# Designing an antibody Fv against a barstar-domain protein

The target is a barstar (barnase inhibitor) domain-containing protein from an unclassified Butyrivibrio.

Target sequence: MTVISTIQRTTTRALNYCMSHEDQTMGQVFYIDLTGISSKEELQALLTKELPLPDYYGSNLDALYDVLTEQGEGWNLIFYNVTKITVDMENYLTKLQKMCKNAANECDNLQIRFFP

Starting heavy (HC) and light (LC) chains, each numbered sequentially: VH: EVQLQESGPSLVKPSQTLSLTCSVTGDPKKGFRRSWIRKFPGNKLEYMGYIFLNGETYYHPSLKSRISITRDTSKNQHYLQLSSVTTEDTATYYCANTRFSYWGEGTLVTVSA VL: DIVLTQSPATLSVTPGDSVSLSCRASQSIDNNLHWYQQKSHESPRLLIKYAKKLLSGIPSRFSGSGSGTDFTLSINSVETEDFGMYFCQQLDDYPKTFGGGTKLEIK

Here is the predicted structure of the unmutated complex.
């Protein structure tokens, strides 16, 4: 009980809606807690910890796009505590969100959501 | 099998606009990010830019004032326009997918008076 | 811009020889390097992604090594179909730049 209870405290309405509309065919779900992330290196380390990224992963947003569009079919990524990142990371977070939106739009079965 | 094919004029006069089409076959309906690359005489390769499915683009800074990349997803095509060409734009032009695992055959465009 | 320097410019070998091609980056690019082959009258073919990952369908005689600034493409026992140009490309920062190439030719 590590990630789900935190999501229930901060984004309960969004999570409850998501859980109640899931049918029994959801793929793998990955929870990425953005609390306290203060650098690109920390974010990339977190992604490597929480996602089954290949050992050749290049640790940048283009490399993430490549993995998501190549290997991410069936994945559901839930980024949460988005507002708990440091101010220095706002531009990088915007780039991450844009890249994720583009990757999900380009794949039939890839879902990526961001919760405050 | 995914196949990409460039098409367009092989001869363009200086100051005109170079226009090329990349047609993609054998790919899923939903296209991934698509790219243009060129190879100059002397084997110098230059990454020109890309376009996402939703139309968002990146352009090489040296080309930014002259380049336009667009796409038509219903035709599974993407396009390159390079304005105000000079003889220095003579090159073989390639289209490719974002992961560079599929390239078109390339088309030589000569810029000459 | 990140500059990639490939050496040697030309490498003349006999089929069966084993060879190594160098790509050196002007700053660290971690493992963000691809290797391509381009034969006469053909388009580039991606051989190796992210310095070391061999693409499906590429013969196992090809291998990549290195990280940071120094990278090597190795061909164990060159075959006649291997002659042509070899390019490296960095994907660490924009603009994504290429090396000047190494021509692998028959002695």

All structures and binding effects here are inferred by computation, not observed in experiments.

## Along the target's Y56 loop and N102 helix

We begin with HC L53I/LC Y50G. HC L53 rests against target E106 and hydrogen-bonds to it through its main chain. LC Y50 lies across target Y56, G58 and A63 and hydrogen-bonds to D66. Predicted binding is far weaker, and no reliable complex emerges. Losing the whole tyrosine side chain is a plausible cause, but the two substitutions cannot be separated. The starting design remains the running best.

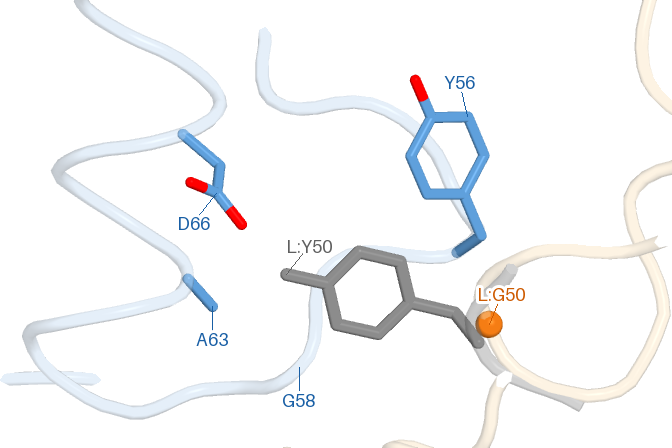
LC Y50G overlaid on the earlier pose by target Y56, G58, A63 and D66, with the old side chain gray, the new one orange and target residues blue. The close-ups each come from a single predicted structure, whose polar contacts are dashed; the description keeps to bonds found in a majority of the models.

Next comes HC E56Y. The glutamate lies against target K98 and hydrogen-bonds to N102. The predicted effect is strongly negative, leaving the Fv without a convincing placement. A bulky, neutral ring probably cannot replace a carboxylate that accepts a hydrogen bond beside a lysine.

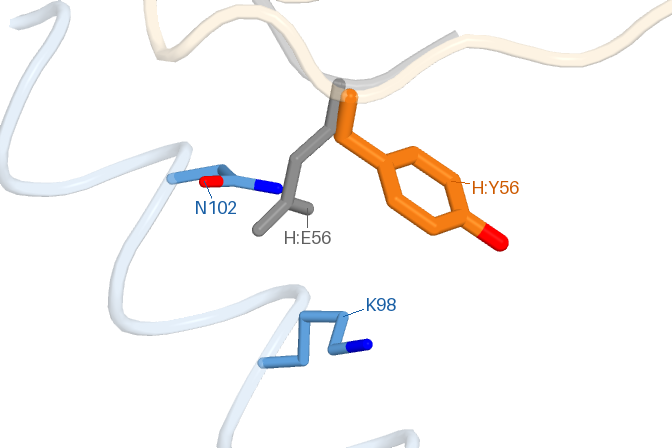
HC E56Y overlaid on the earlier pose, with target K98 and N102.

LC K53M changes a CDR-L2 lysine that leans on target Y56. The modelled interaction gets weaker. Methionine still touches the ring, so contacts alone do not explain the drop, though a positive charge may be useful near this acidic surface.

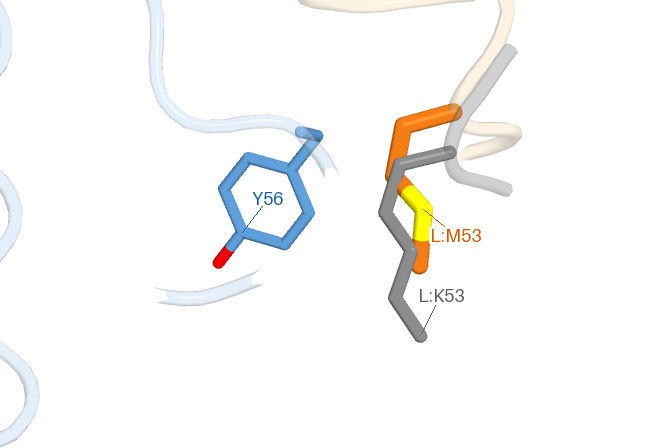
LC K53M beside target Y56.

## CDR-H1 and the light-chain edge

HC F32Y adds a hydroxyl to a CDR-H1 ring that only grazes target Y65, T69 and E106. The modelled interface improves, and this candidate becomes the running best. The tyrosine settles against E106 while its main chain hydrogen-bonds to Y65 and E106. That suggests a better-seated loop more than a direct job for the hydroxyl.

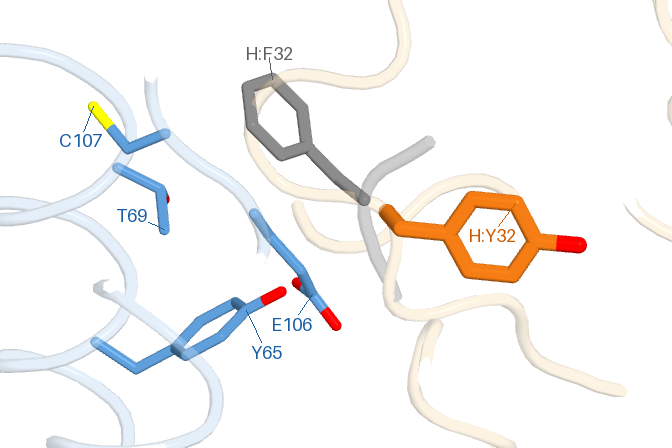
HC F32Y among target Y65, T69, E106 and C107.

HC Y32N replaces that tyrosine, seated on target E106, with a small amide. Predicted binding is essentially unchanged, so we keep the tyrosine. Asparagine makes the same contacts, although LC Y50 loses its hydrogen bond to target D66. Apparently the ring is optional.

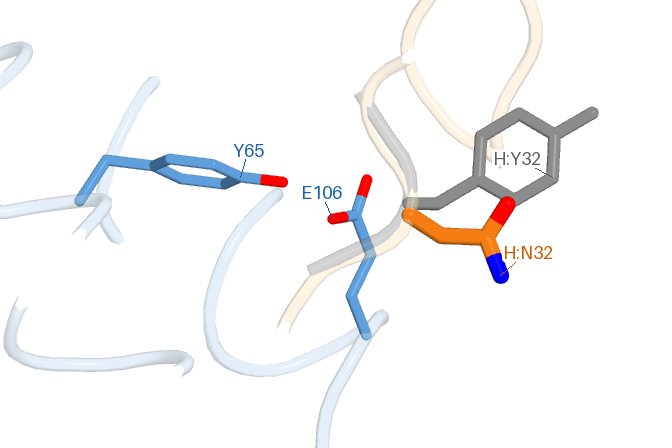
HC Y32N with target Y65 and E106.

LC K49L alters a framework lysine that lies against target Y56. The modelled interface deteriorates sharply. Leucine keeps that contact, but HC R99 loses its hydrogen bond to target T69. The lysine, which paired with target E70 in the starting model, may matter mainly for its charge.

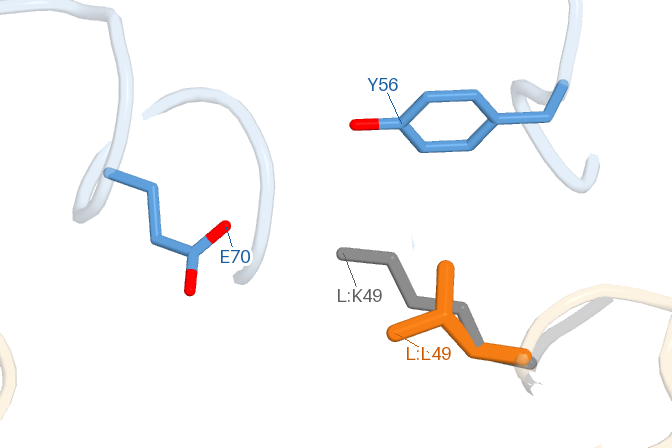
LC K49L near target Y56 and E70.

Now consider HC R33K. The arginine forms salt bridges with target D62 and D66, and meets Y65 through packing and a main-chain hydrogen bond. The predicted effect is neutral, and arginine stays. Lysine preserves everything except the D66 bridge, so a long cation that reaches D62 seems sufficient.

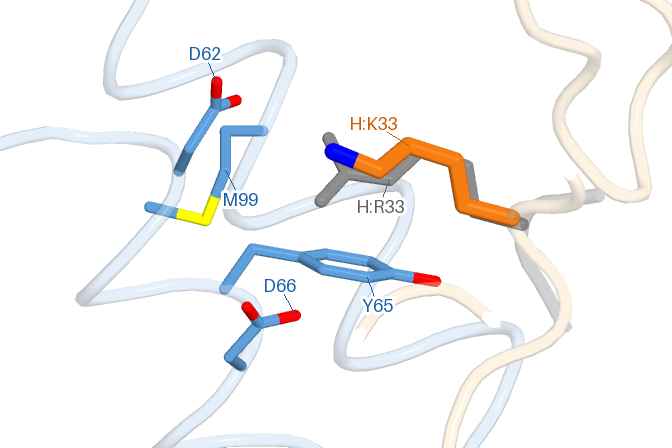
HC R33K with target D62, Y65, D66 and M99.

HC R33I/LC N31M changes the same arginine, together with a CDR-L1 asparagine that hydrogen-bonds to the backbone of target Y56. The pair is predicted to diminish binding greatly, and no dependable arrangement is found. Neither hydrophobic side chain can supply the lost polar interactions, but we cannot apportion the damage.

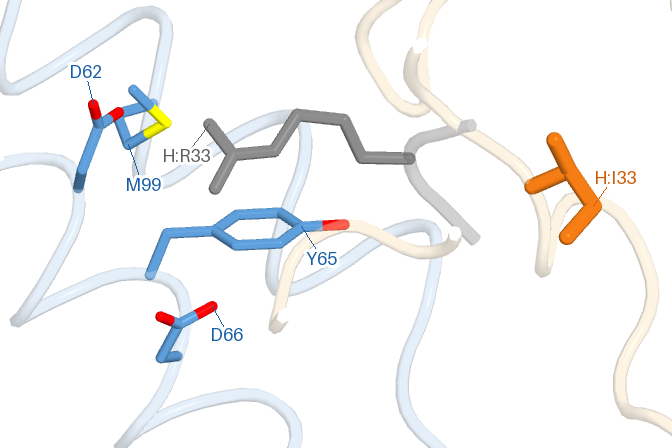
HC R33I overlaid on the earlier pose, with target D62, Y65, D66 and M99.

With HC Y32T we return to the residue whose main chain bonds to target Y65 and E106. The modelled interaction holds about steady, and tyrosine is retained. Threonine gives up those bonds and touches target T69 instead, while LC Y50 again lets go of D66. Those bonds therefore cannot fully explain tyrosine's advantage over phenylalanine. Perhaps this position simply prefers some polarity.

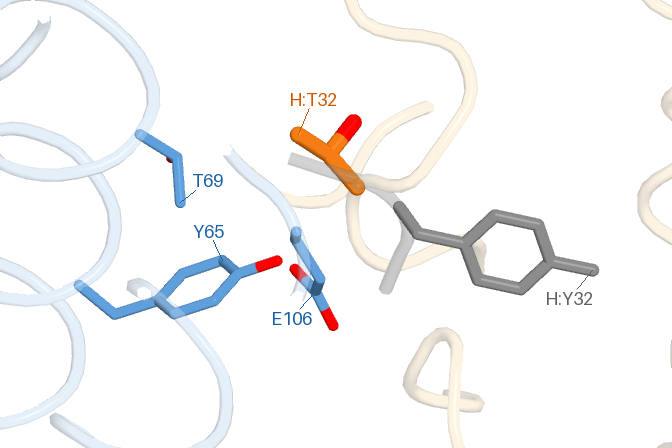
HC Y32T with target Y65, T69 and E106.

## The light chain at target Y56

LC Y50I replaces the ring that covers target Y56, G58 and A63 and bonds to D66. Predicted binding is much weaker, with no trustworthy structure for the complex. This single substitution shows that the position matters by itself. Since the D66 bond has already lapsed without a net cost, the broad, flat ring is probably the greater loss.

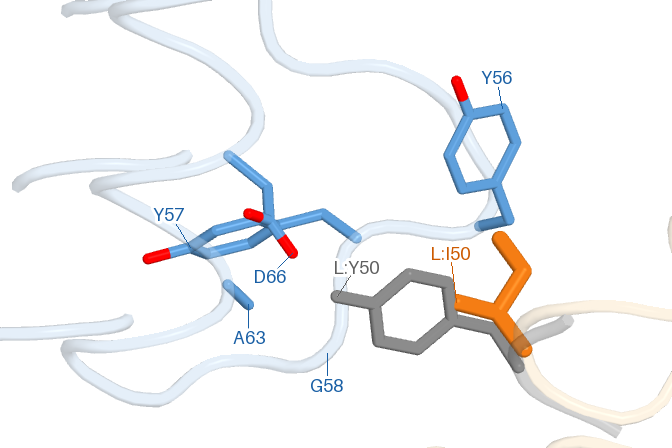
LC Y50I overlaid on the earlier pose, with target Y56, Y57, G58, A63 and D66.

LC Y50L/K96V changes that tyrosine along with the CDR-L3 lysine that forms a salt bridge with target D62. The predicted effect is heavily negative, and the binding geometry becomes uncertain. This fits a need for the ring, although losing the charge pair may also contribute.

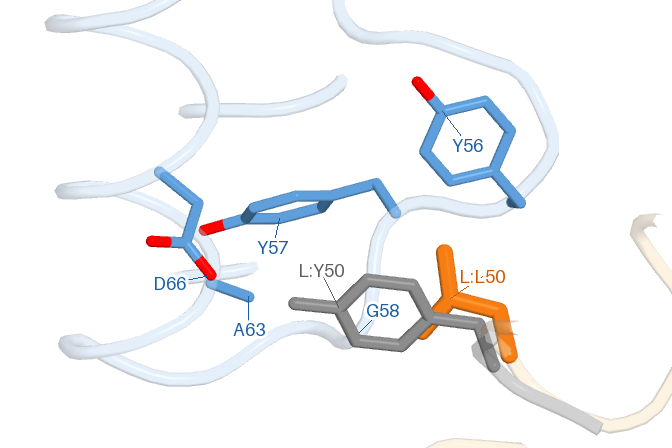
LC Y50L overlaid on the earlier pose, with target Y56, Y57, G58, A63 and D66.

LC K49N puts a short, neutral side chain where lysine rests on target Y56. The modelled interaction gets much weaker. Asparagine makes no lasting contact with the target, and a new main-chain hydrogen bond from LC L91 to target N60 does not compensate. Polarity without reach or charge seems inadequate.

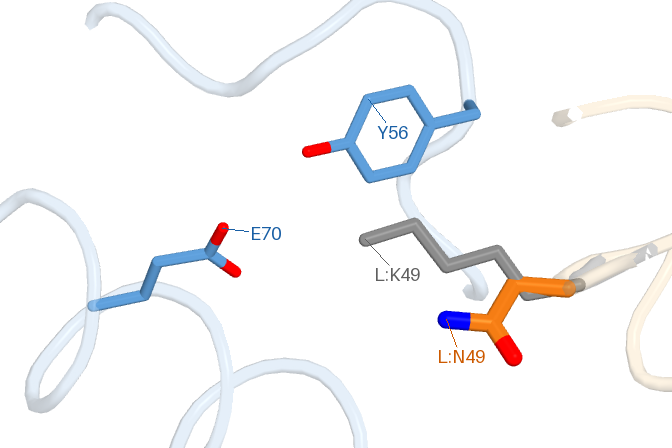
LC K49N near target Y56 and E70.

LC K49E reverses the charge of that same neighbour of target Y56. Here the modelled interface deteriorates severely. Glutamate falls out of steady contact, and HC R99 loses its hold on target T69 and E70. Repulsion from E70 is plausible, and what leucine, asparagine and glutamate all lack is a positive charge.

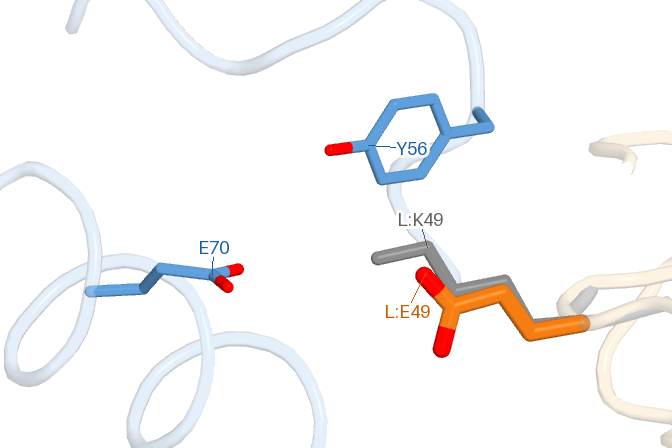
LC K49E near target Y56 and E70.

## CDR-H2 and the surrounding loops

HC F52L replaces a CDR-H2 ring nestled against target Y65, M99 and N102. The substitution is predicted to diminish binding substantially. Leucine only brushes N102, and HC R33 loses its main-chain bond to Y65. It may be a poor fit, with some of the ring's bulk but little of its contact.

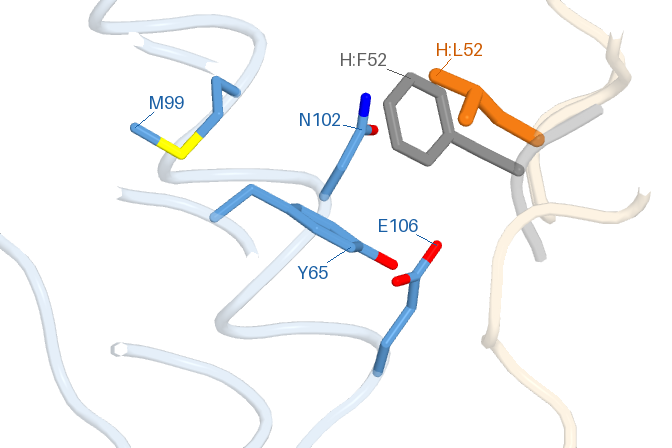
HC F52L with target Y65, M99, N102 and E106.

HC E56H/LC N31F changes the glutamate at target K98 and N102 and the asparagine bonded to the target's Y56 backbone. Predicted binding is far weaker, and no credible complex results. The outcome echoes HC E56Y, so the effect of the light-chain phenylalanine remains unknown.

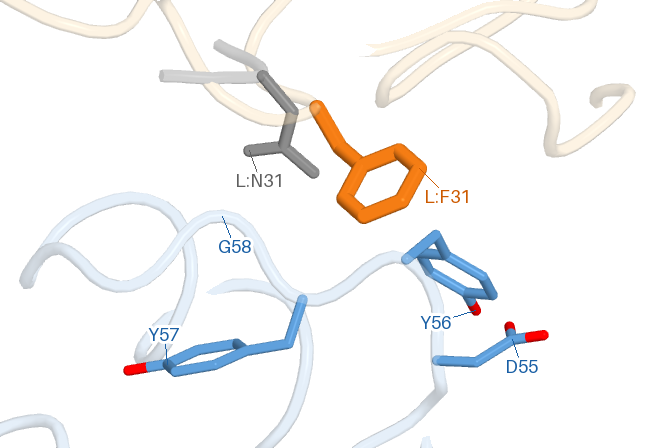
LC N31F beside target D55, Y56, Y57 and G58.

HC F52S/LC D92T replaces the ring on target Y65, M99 and N102, plus a CDR-L3 aspartate that just skims target N60. This pair is predicted to boost binding and becomes the running best. Both new residues make only glancing contact. HC K29 now reaches target D108, while HC R33 loses its main-chain bond to Y65, as it did with leucine.

The contacts do not readily explain the gain. Serine may let the heavy-chain loops settle differently, or removing an aspartate may ease repulsion from the acidic target. Neither substitution is tested alone, so both go forward without individual credit.

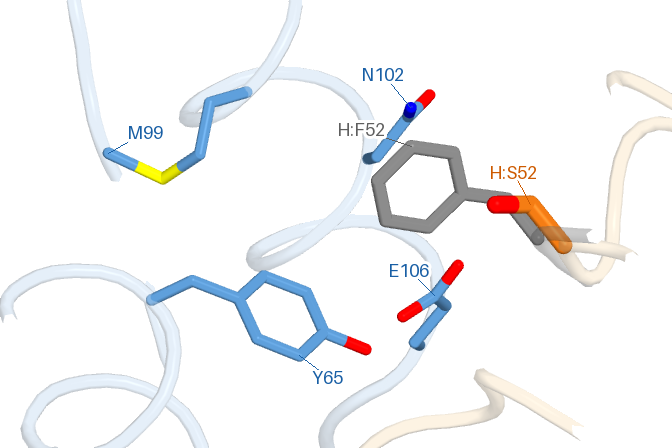
HC F52S with target Y65, M99, N102 and E106.

## The heavy chain between the target's helices

HC R33Y/R99Y exchanges two arginines. HC R33 pairs with target D62 and lies on Y65, while HC R99, in CDR-H3, lies along target D66 and E70 and hydrogen-bonds to T69. The modelled interaction gets far weaker, despite many new contacts. HC Y33 touches target Y65 and bonds to N102, and HC Y99 touches D62 and D66 and bonds to the backbone of D62 and A63.

Elsewhere, HC K29 and LC K49 gain salt bridges with target D108 and D66, respectively, while HC L53 loses its bond to E106. These gains probably cannot repay the removal of two positive charges facing an acidic helix.

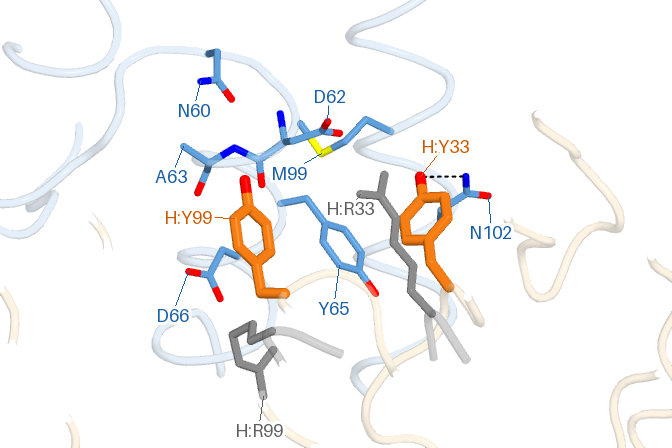
HC R33Y/R99Y with target N60, D62, A63, Y65, D66, M99 and N102.

HC Y32D/S52M changes the tyrosine bonded to target Y65 and E106 and the serine that grazes N102 and E106. The predicted effect is strongly negative. Aspartate keeps the tyrosine's contacts, methionine packs against target Y65 and N102, and HC E56 gains a salt bridge with K98. However, HC K29 leaves target D108 and HC L53 loses its bond to E106. An acid beside E106, renewed bulk at HC position 52, or both could be responsible.

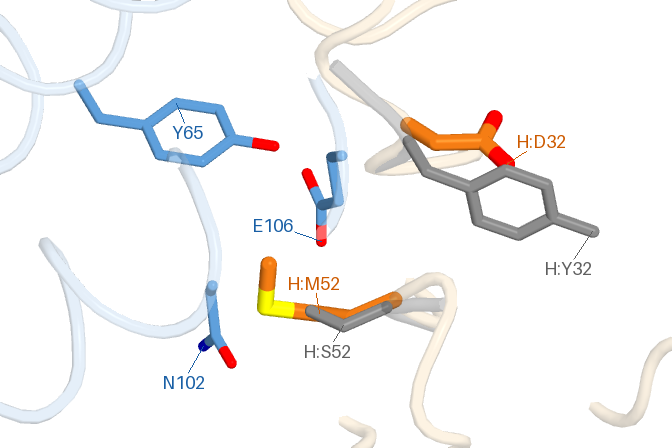
HC Y32D/S52M with target Y65, N102 and E106.

## What this target wants

The best design overall carries HC F32Y/F52S and LC D92T. Its interface is modelled with confidence, and its predicted binding is far stronger than that of the starting design.

Final sequences: VH: EVQLQESGPSLVKPSQTLSLTCSVTGDPKKGYRRSWIRKFPGNKLEYMGYISLNGETYYHPSLKSRISITRDTSKNQHYLQLSSVTTEDTATYYCANTRFSYWGEGTLVTVSA VL: DIVLTQSPATLSVTPGDSVSLSCRASQSIDNNLHWYQQKSHESPRLLIKYAKKLLSGIPSRFSGSGSGTDFTLSINSVETEDFGMYFCQQLTDYPKTFGGGTKLEIK

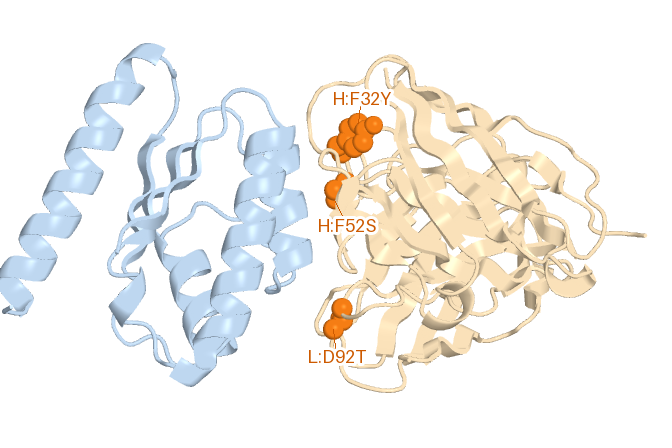
The final complex, with the target pale blue, the binder pale orange and side chains that differ from the start as orange spheres.

The predictions favor positive charge facing the target's acidic helix. HC R33 and LC K96 pair with D62, HC R99 lies along D66 and E70, and LC K49 pairs with E70. Lysine serves about as well as arginine at HC position 33, but every candidate that removes one of these charges is predicted to bind much more weakly. Only for LC K49 is that loss tested alone.

At the target's Y56 loop, the models favor the ring of LC Y50, flanked by LC K49 and K53. LC N31 and N32 add hydrogen bonds to the target backbone, though their individual value is unresolved. On the other side, the predictions favor keeping the acidic HC E56 by target K98 and N102, while HC L53 and N54 contact E106 and N102.

HC position 32 accepts a neutral polar residue, whether tyrosine, asparagine or threonine. Serine at HC position 52 is supported only alongside LC T92. The predictions argue against aliphatic replacements for LC Y50, rings in place of HC E56, leucine at HC position 52, and giving up well-placed positive charges merely to gain more contacts.